Client: The target is an antitoxin Xre/MbcA/ParS-like toxin-binding domain-containing protein from Gammaproteobacteria. Its sequence is: MNTVYSNRPVSEEVVAKALINTKKELELSNEVVGNIIGVNASTMSRIVKNGHIKNAKTLEASLLLIRVYRSLYAILGGSHEAMRHWLTSQNKHLHGIPILQLQEMVGLVNVVQYLDAMRGRA

The starting binder is a 125-residue nanobody: QVQLQESGGGLVQPGGSLRLSCAASGFTSRIFAMGWFRQAPGKEREFVAASMERLRATNYADSVKGRFTISTDNAKNTVYLQMNSLNSGDTAVYYCAATTAINPQPTKPSDYAYWGQGTQVTVSS

Predicted starting complex, target first:
């Protein structure tokens, strides 16, 4: 699994590929990923098929979700079951279940910031 | 081989109750959600109820809220549907369904990859 760092310019095709891999590795539905990045399930299905993300805000949200995956991977030692468990369990610091939080714009940012802080403490 | 096996269907009088069971076997990934759908003759398969055990969450179709209860026995990989106050509109083939994909709102047939064969529920009047 390749980790993408957000401080470099990346092509839309590279971001789409990383997003699709994130979806596959965490076993997220098209509906869930779509809610996180601001598209409907049909559009997410087309991204999976065609490897293109055209909208700039969708691209930014995609990069944030990819960063969530990278952070979880690093913190939890690459265990996919541990990452899926974390996403679906109540988290006291986030005041909710991360996968539900991720589906709102403010929640996505909060989870990224929380995980960035956790990585900095290691 | 992944299998979902329903049981508990049958004939019941209006106002009666039935309890459906669905046993899951052969899954290599952890099940995220199990649910029930139903299909009456000439109609589309419709959502009835779903349980997302890891989220401690359930979802019900409006037509069954307060009358039906979904529950699970994780030790047996089994989901149940307790159906009370049955009426003729509940007559249908009931299907158990399961998915391993994370989806907090798995209310559409397309949200589920695995399906049982169905069990007939008939409310006579």
């Amino acid at each position: 699994m390749n980790t993408v760092y957000s401080n470099r310019p990346v092509s839309e095709e590279v971001v789409a590929k990383a997003l699709i891999n994130t979806k596959k590795e965490l076993e997220l539905s098209n509906e869930v990923v779509g809610n996180i990045i601001g598209v409907n399930a049909s559009t997410m299905s087309r991204i999976v098929k065609n490897g293109h993300i055209k909208n700039a805000k969708t691209l930014e949200a995609s990069l944030l979700l990819i960063r969530v995956y990278r952070s979880l991977y690093a913190i939890l030692g690459g265990s996919h079951e541990a990452m899926r468990h974390w996403l679906t369990s109540q988290n006291k610091h986030l005041h909710g279940i991360p996968i539900l939080q991720l589906q709102e714009m403010v929640g996505l940012v909060n989870v990224v910031q929380y995980l960035d802080a956790m990585r900095g403490r290691a | 081989q992944v299998q979902l096996q329903e049981s508990g269907g049958g004939l019941v009088q209006p106002g009666g109750s039935l309890r459906l069971s669905c046993a899951a076997s052969g899954f290599t990934s952890r099940i995220f959600a199990m649910g029930w759908f139903r299909q009456a003759p000439g109609k589309e398969r419709e959502f009835v109820a779903a349980s997302m055990e890891r989220l401690r969450a359930t979802n019900y179709a409006d037509s069954v809220k307060g009358r039906f209860t979904i529950s699970t026995d994780n030790a047996k990989n089994t989901v149940y549907l307790q159906m009370n106050s049955l009426n003729s509109g509940d007559t249908a083939v009931y299907y158990c369904a399961a998915t391993t994909a994370i989806n907090p709102q798995p209310t559409k047939p397309s949200d589920y990859a695995y399906w049982g064969q169905g069990t007939q529920v008939t409310v006579s009047s």

Where on the target is the site?

Consultant: It is a largely helical surface drawn from three stretches: L26 to V32, R84 to S89, and I97 to Q103. It mixes hydrophobic side chains, such as L28, I99 and L100, with the charged E27, E31 and R84. Numbering is sequential along each chain, with no antibody scheme. All the structures and binding effects here come from computation, not measurement.

Client: Each edit is to the nanobody, and each mutant is compared with the parent sequence, meaning the best design so far. Would you keep the I102H mutant or drop it?

Consultant: Drop it; predicted binding suffers. I102, in CDR3, rests against the target's L28, R84, T88 and I99, while its backbone hydrogen-bonds to the backbone of E27 and S29. With histidine, the nanobody cannot be placed reliably on the target. A polar ring probably suits this partly hydrophobic spot poorly.

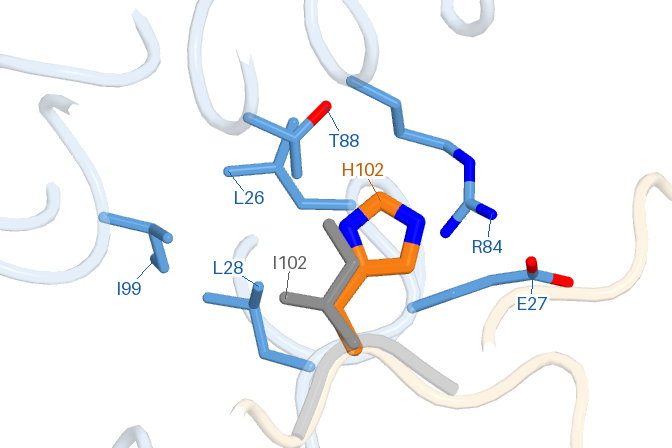
I102H overlaid on the parent's pose, with the old side chain gray, the new one orange, and target residues including L28, R84, T88 and I99 blue. Dashes in these pictures mark polar contacts in a single prediction; the discussion ignores those that don't recur across predictions.

Client: What's the verdict on D111G?

Consultant: Unfavourable, with weaker predicted binding. D111 in CDR3 lies near the target's E31, so removing its negative charge might seem helpful, yet the mutant has no dependable binding mode. Glycine may loosen the loop, or the aspartate may play a role that its target contacts don't reveal.

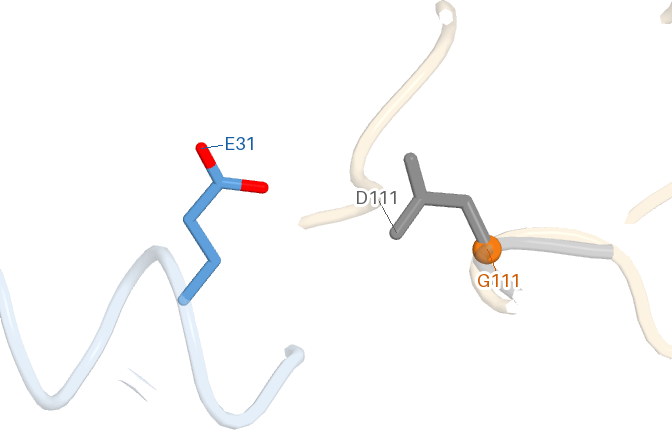
D111G overlaid on the parent's pose, near target E31.

Client: Claim: the D111E mutant is a better binder than the parent sequence. Agree or disagree?

Consultant: Disagree; it's predicted to be about equal. Glutamate keeps a negative charge close to the target's E31, just as aspartate does, and the extra length seems to matter little. The parent sequence retains D111.

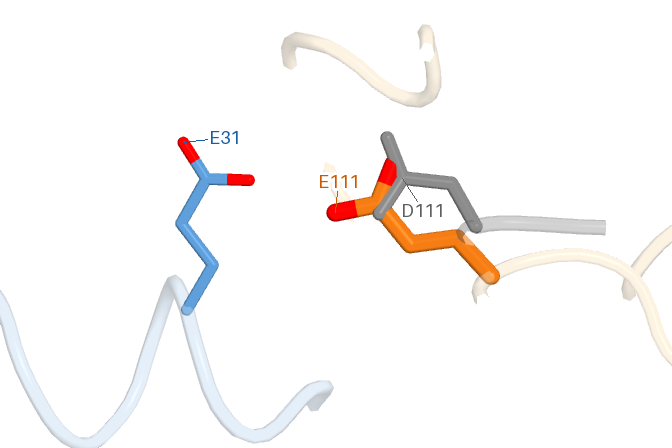
D111E beside target E31.

Client: Would the L55Y mutant bind the target less well than the parent sequence?

Consultant: Yes, less well, by prediction. L55 in CDR2 lies against the target's T88 and I97, and with tyrosine no convincing complex emerges. The larger ring may not fit where leucine does.

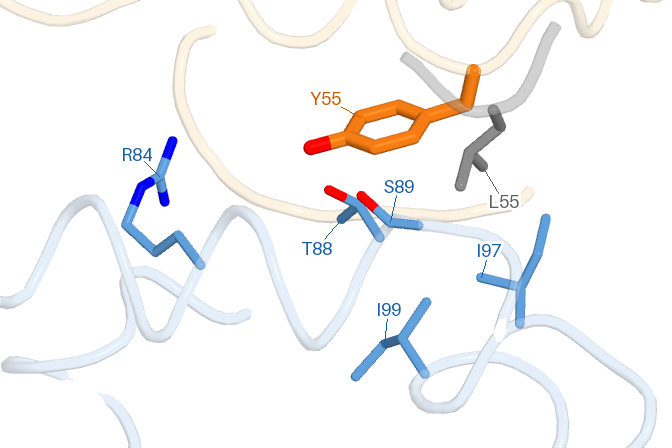
L55Y overlaid on the parent's pose, with target residues including T88, S89 and I97.

Client: Say whether D111N raises binding.

Consultant: It doesn't; it's predicted to lower it. Asparagine keeps roughly aspartate's shape without the like charge near the target's E31, yet the nanobody's placement becomes uncertain. Since glutamate is tolerated and glycine and asparagine are not, I infer that the charge itself is useful, perhaps in organising the nanobody's own loop.

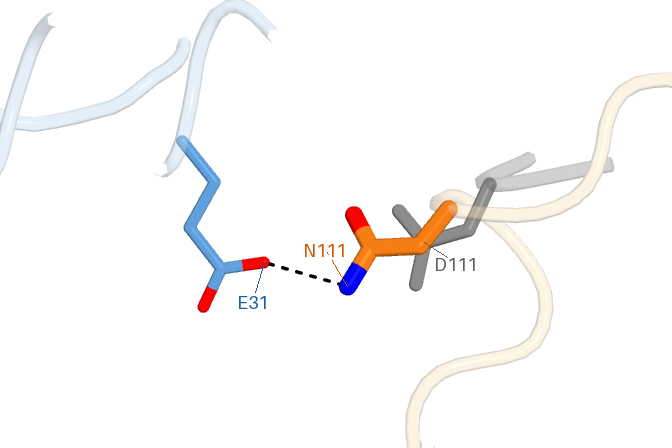
D111N beside target E31.

Client: Would you keep the L55V/P104Y mutant or drop it?

Consultant: Drop it; computed binding suffers. In the parent sequence, L55 meets the target's T88 and I97, and P104 in CDR3 meets V32 and L100. The double mutant has no well-defined pose. Valine may be too short or tyrosine too bulky, but neither edit can be blamed separately.

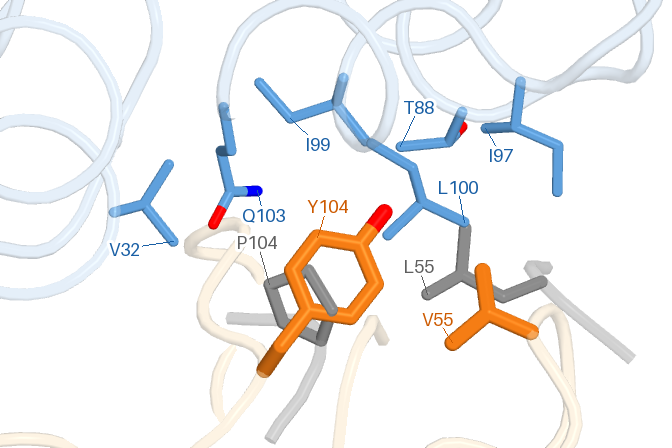
L55V/P104Y with target residues including V32, T88, I97 and L100.

Client: What's the verdict on A101T?

Consultant: Favourable: predicted binding improves. Alanine at this CDR3 position only grazes the target's E27 and S29, whereas threonine settles against L28 and S29. The nanobody's neighbouring T100 also gains a hydrogen bond to target E27. The branched side chain probably fills spare room and steadies the loop. A101T joins the parent sequence.

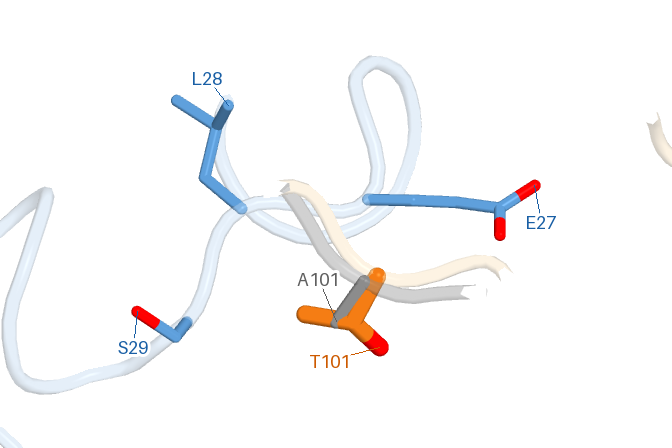
A101T alongside target E27, L28 and S29.

Client: Claim: the I102L mutant binds better than this parent sequence. Agree or disagree?

Consultant: Disagree; it's predicted to bind far worse. Isoleucine nestles among the target's L28, R84 and T88, with its backbone paired to E27 and S29, while leucine yields no trustworthy pose. The two are equal in size and similarly hydrophobic, so shape is the likely issue. Isoleucine branches closer to the backbone, which may support both the fit and the pairing.

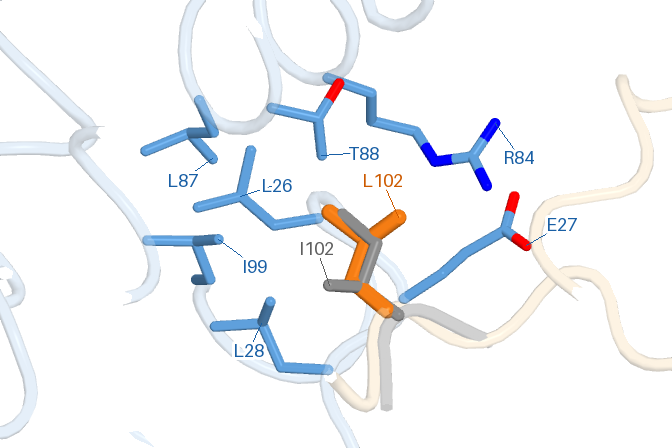
I102L among target residues including E27, L28, R84 and T88.

Client: Would the T101G mutant bind less well than the parent sequence?

Consultant: Yes, far less well in the predictions. Glycine removes the side chain that lies against the target's L28 and S29, and the complex is no longer clearly defined. Added flexibility may also unsettle the nanobody's adjacent I102.

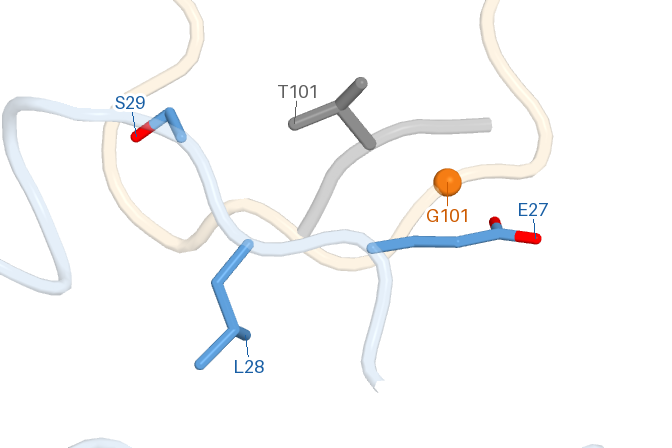
T101G alongside target E27, L28 and S29.

Client: Say whether E53P raises binding.

Consultant: It does, as modelled. Neither glutamate nor proline at this CDR2 position keeps a steady contact with the target, so the effect looks indirect. The nanobody's R54 gains hydrogen bonds to the target's S89 and the backbone of H85, and R30 in CDR1 gains a salt bridge to target E27. Proline may hold CDR2 in a helpful shape, or losing the charge may help. E53P is carried forward.

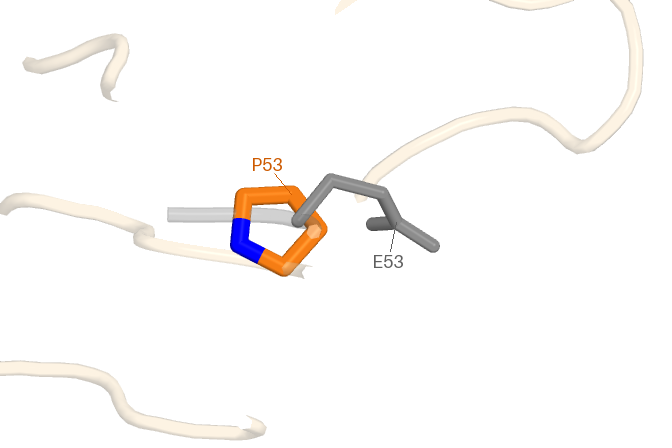
E53P, with no target residue close enough to be drawn.

Client: Would you keep the R54T mutant or drop it?

Consultant: Drop it; binding is expected to suffer. The arginine lies along the target's H85 and T88 and hydrogen-bonds to T88, S89 and the H85 backbone. Threonine keeps only the packing against T88, and the salt bridge from nanobody R30 to target E27 also goes. It probably lacks the reach to serve so many polar partners.

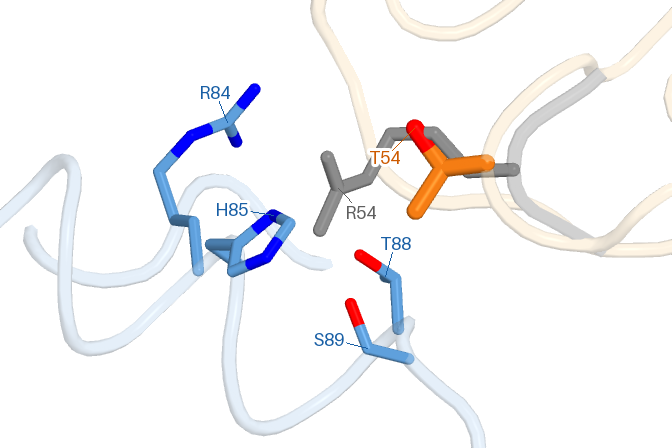
R54T facing target R84, H85, T88 and S89.

Client: What's the verdict on A113S?

Consultant: Unfavourable, with weaker computed binding. Neither residue at this CDR3 position touches the target consistently. Even so, the nanobody's R30 loses its salt bridge to target E27, and its R54 loses the bond to the target's H85 backbone. The contacts don't explain how an added hydroxyl causes this.

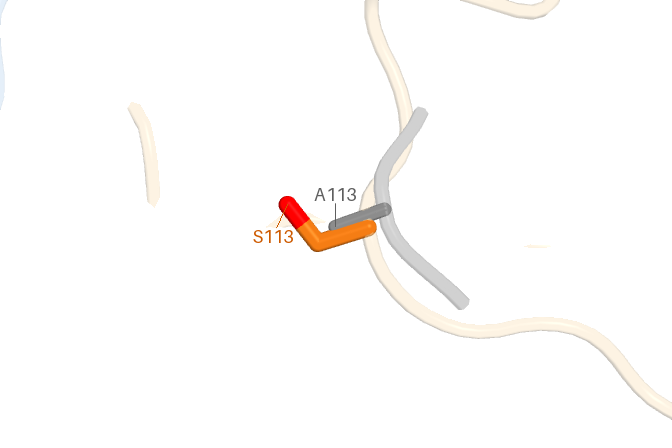
A113S, with no target residue near enough to show.

Client: Claim: the P104T mutant is a better binder than the parent sequence. Agree or disagree?

Consultant: Agree, it's predicted to bind better. Threonine preserves proline's packing against the target's V32 and L100 and adds hydrogen bonds to E31 from both side chain and backbone. Proline has neither a hydroxyl nor a backbone NH to offer, which plausibly explains the gain. The nanobody's I102 also adds a backbone hydrogen bond to target S29, although its R30 loses the E27 salt bridge and a backbone hydrogen bond to R84. P104T enters the parent sequence.

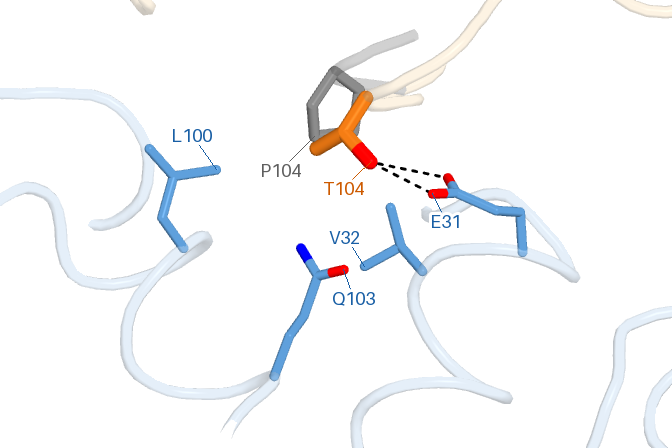
P104T with target E31, V32, L100 and Q103.

Client: Would the T100I/I102F mutant bind less well than the parent sequence?

Consultant: Yes, the predicted loss is large. T100 hydrogen-bonds to the target's E27 and, through its backbone, to R84, while I102 fits against L28, R84 and T88. The mutant finds no credible pose. One edit removes a hydroxyl and the other puts a bulky ring at a seemingly shape-sensitive position, so either or both could be responsible.

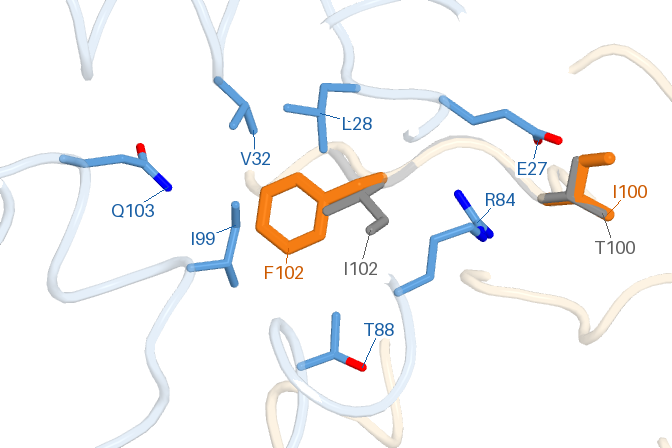
T100I/I102F overlaid on the parent's pose, with target residues including E27, L28, R84 and T88.

Client: Say whether M52I/N103S raises binding.

Consultant: It does, according to the predictions. In CDR3, asparagine's packing against the target's S29 gives way to a hydrogen bond from serine to E31. Position 52 in CDR2 has no lasting target contact before or after. The nanobody's R30 regains its salt bridge to target E27, though it also comes near the like-charged R84. The serine bond is a plausible contributor, but the edits come together, so neither earns the credit alone. Both are kept.

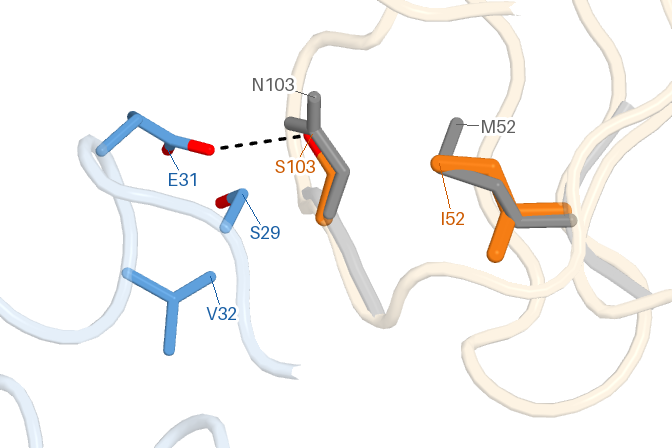
M52I/N103S with target S29, E31 and V32.

Client: Which design is best overall?

Consultant: The one carrying M52I/E53P/A101T/N103S/P104T. It is predicted to bind far better than the starting nanobody, with a confidently modelled interface. Its sequence is: QVQLQESGGGLVQPGGSLRLSCAASGFTSRIFAMGWFRQAPGKEREFVAASIPRLRATNYADSVKGRFTISTDNAKNTVYLQMNSLNSGDTAVYYCAATTTISTQPTKPSDYAYWGQGTQVTVSS

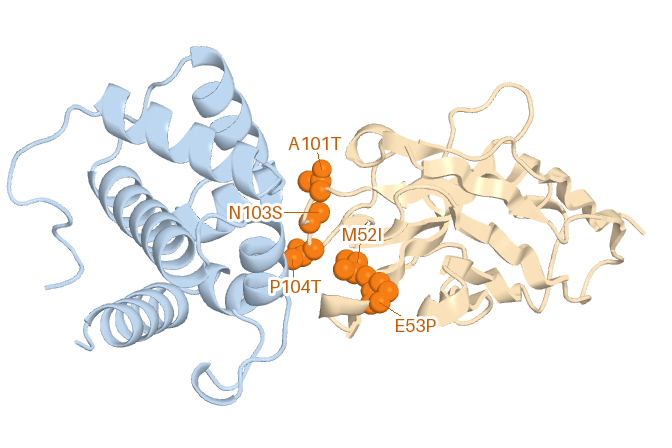
The whole final complex, with the target pale blue, the nanobody pale orange, and the side chains changed by M52I/E53P/A101T/N103S/P104T as orange spheres.

Client: What does this target want from a binder?

Consultant: The predictions favour a CDR3 that follows the target from E27 to E31. Isoleucine at nanobody position 102 anchors it, pairing with the target backbone and fitting against L28, R84 and T88. Small hydroxyl-bearing residues surround that anchor: T100 bonds to target E27, T101 rests on L28 and S29, and S103 and T104 bond to E31.

In CDR2, they favour proline at 53, a long arginine at 54 to reach the target's H85, T88 and S89, and leucine at 55 against I97. CDR1 contributes R30 opposite target E27 and F32 against T88.

They argue against histidine or even leucine at nanobody position 102, glycine at 101, threonine at 54 and tyrosine at 55. They also favour keeping an acidic residue at 111 and alanine at 113, although neither makes an obviously helpful contact with the target.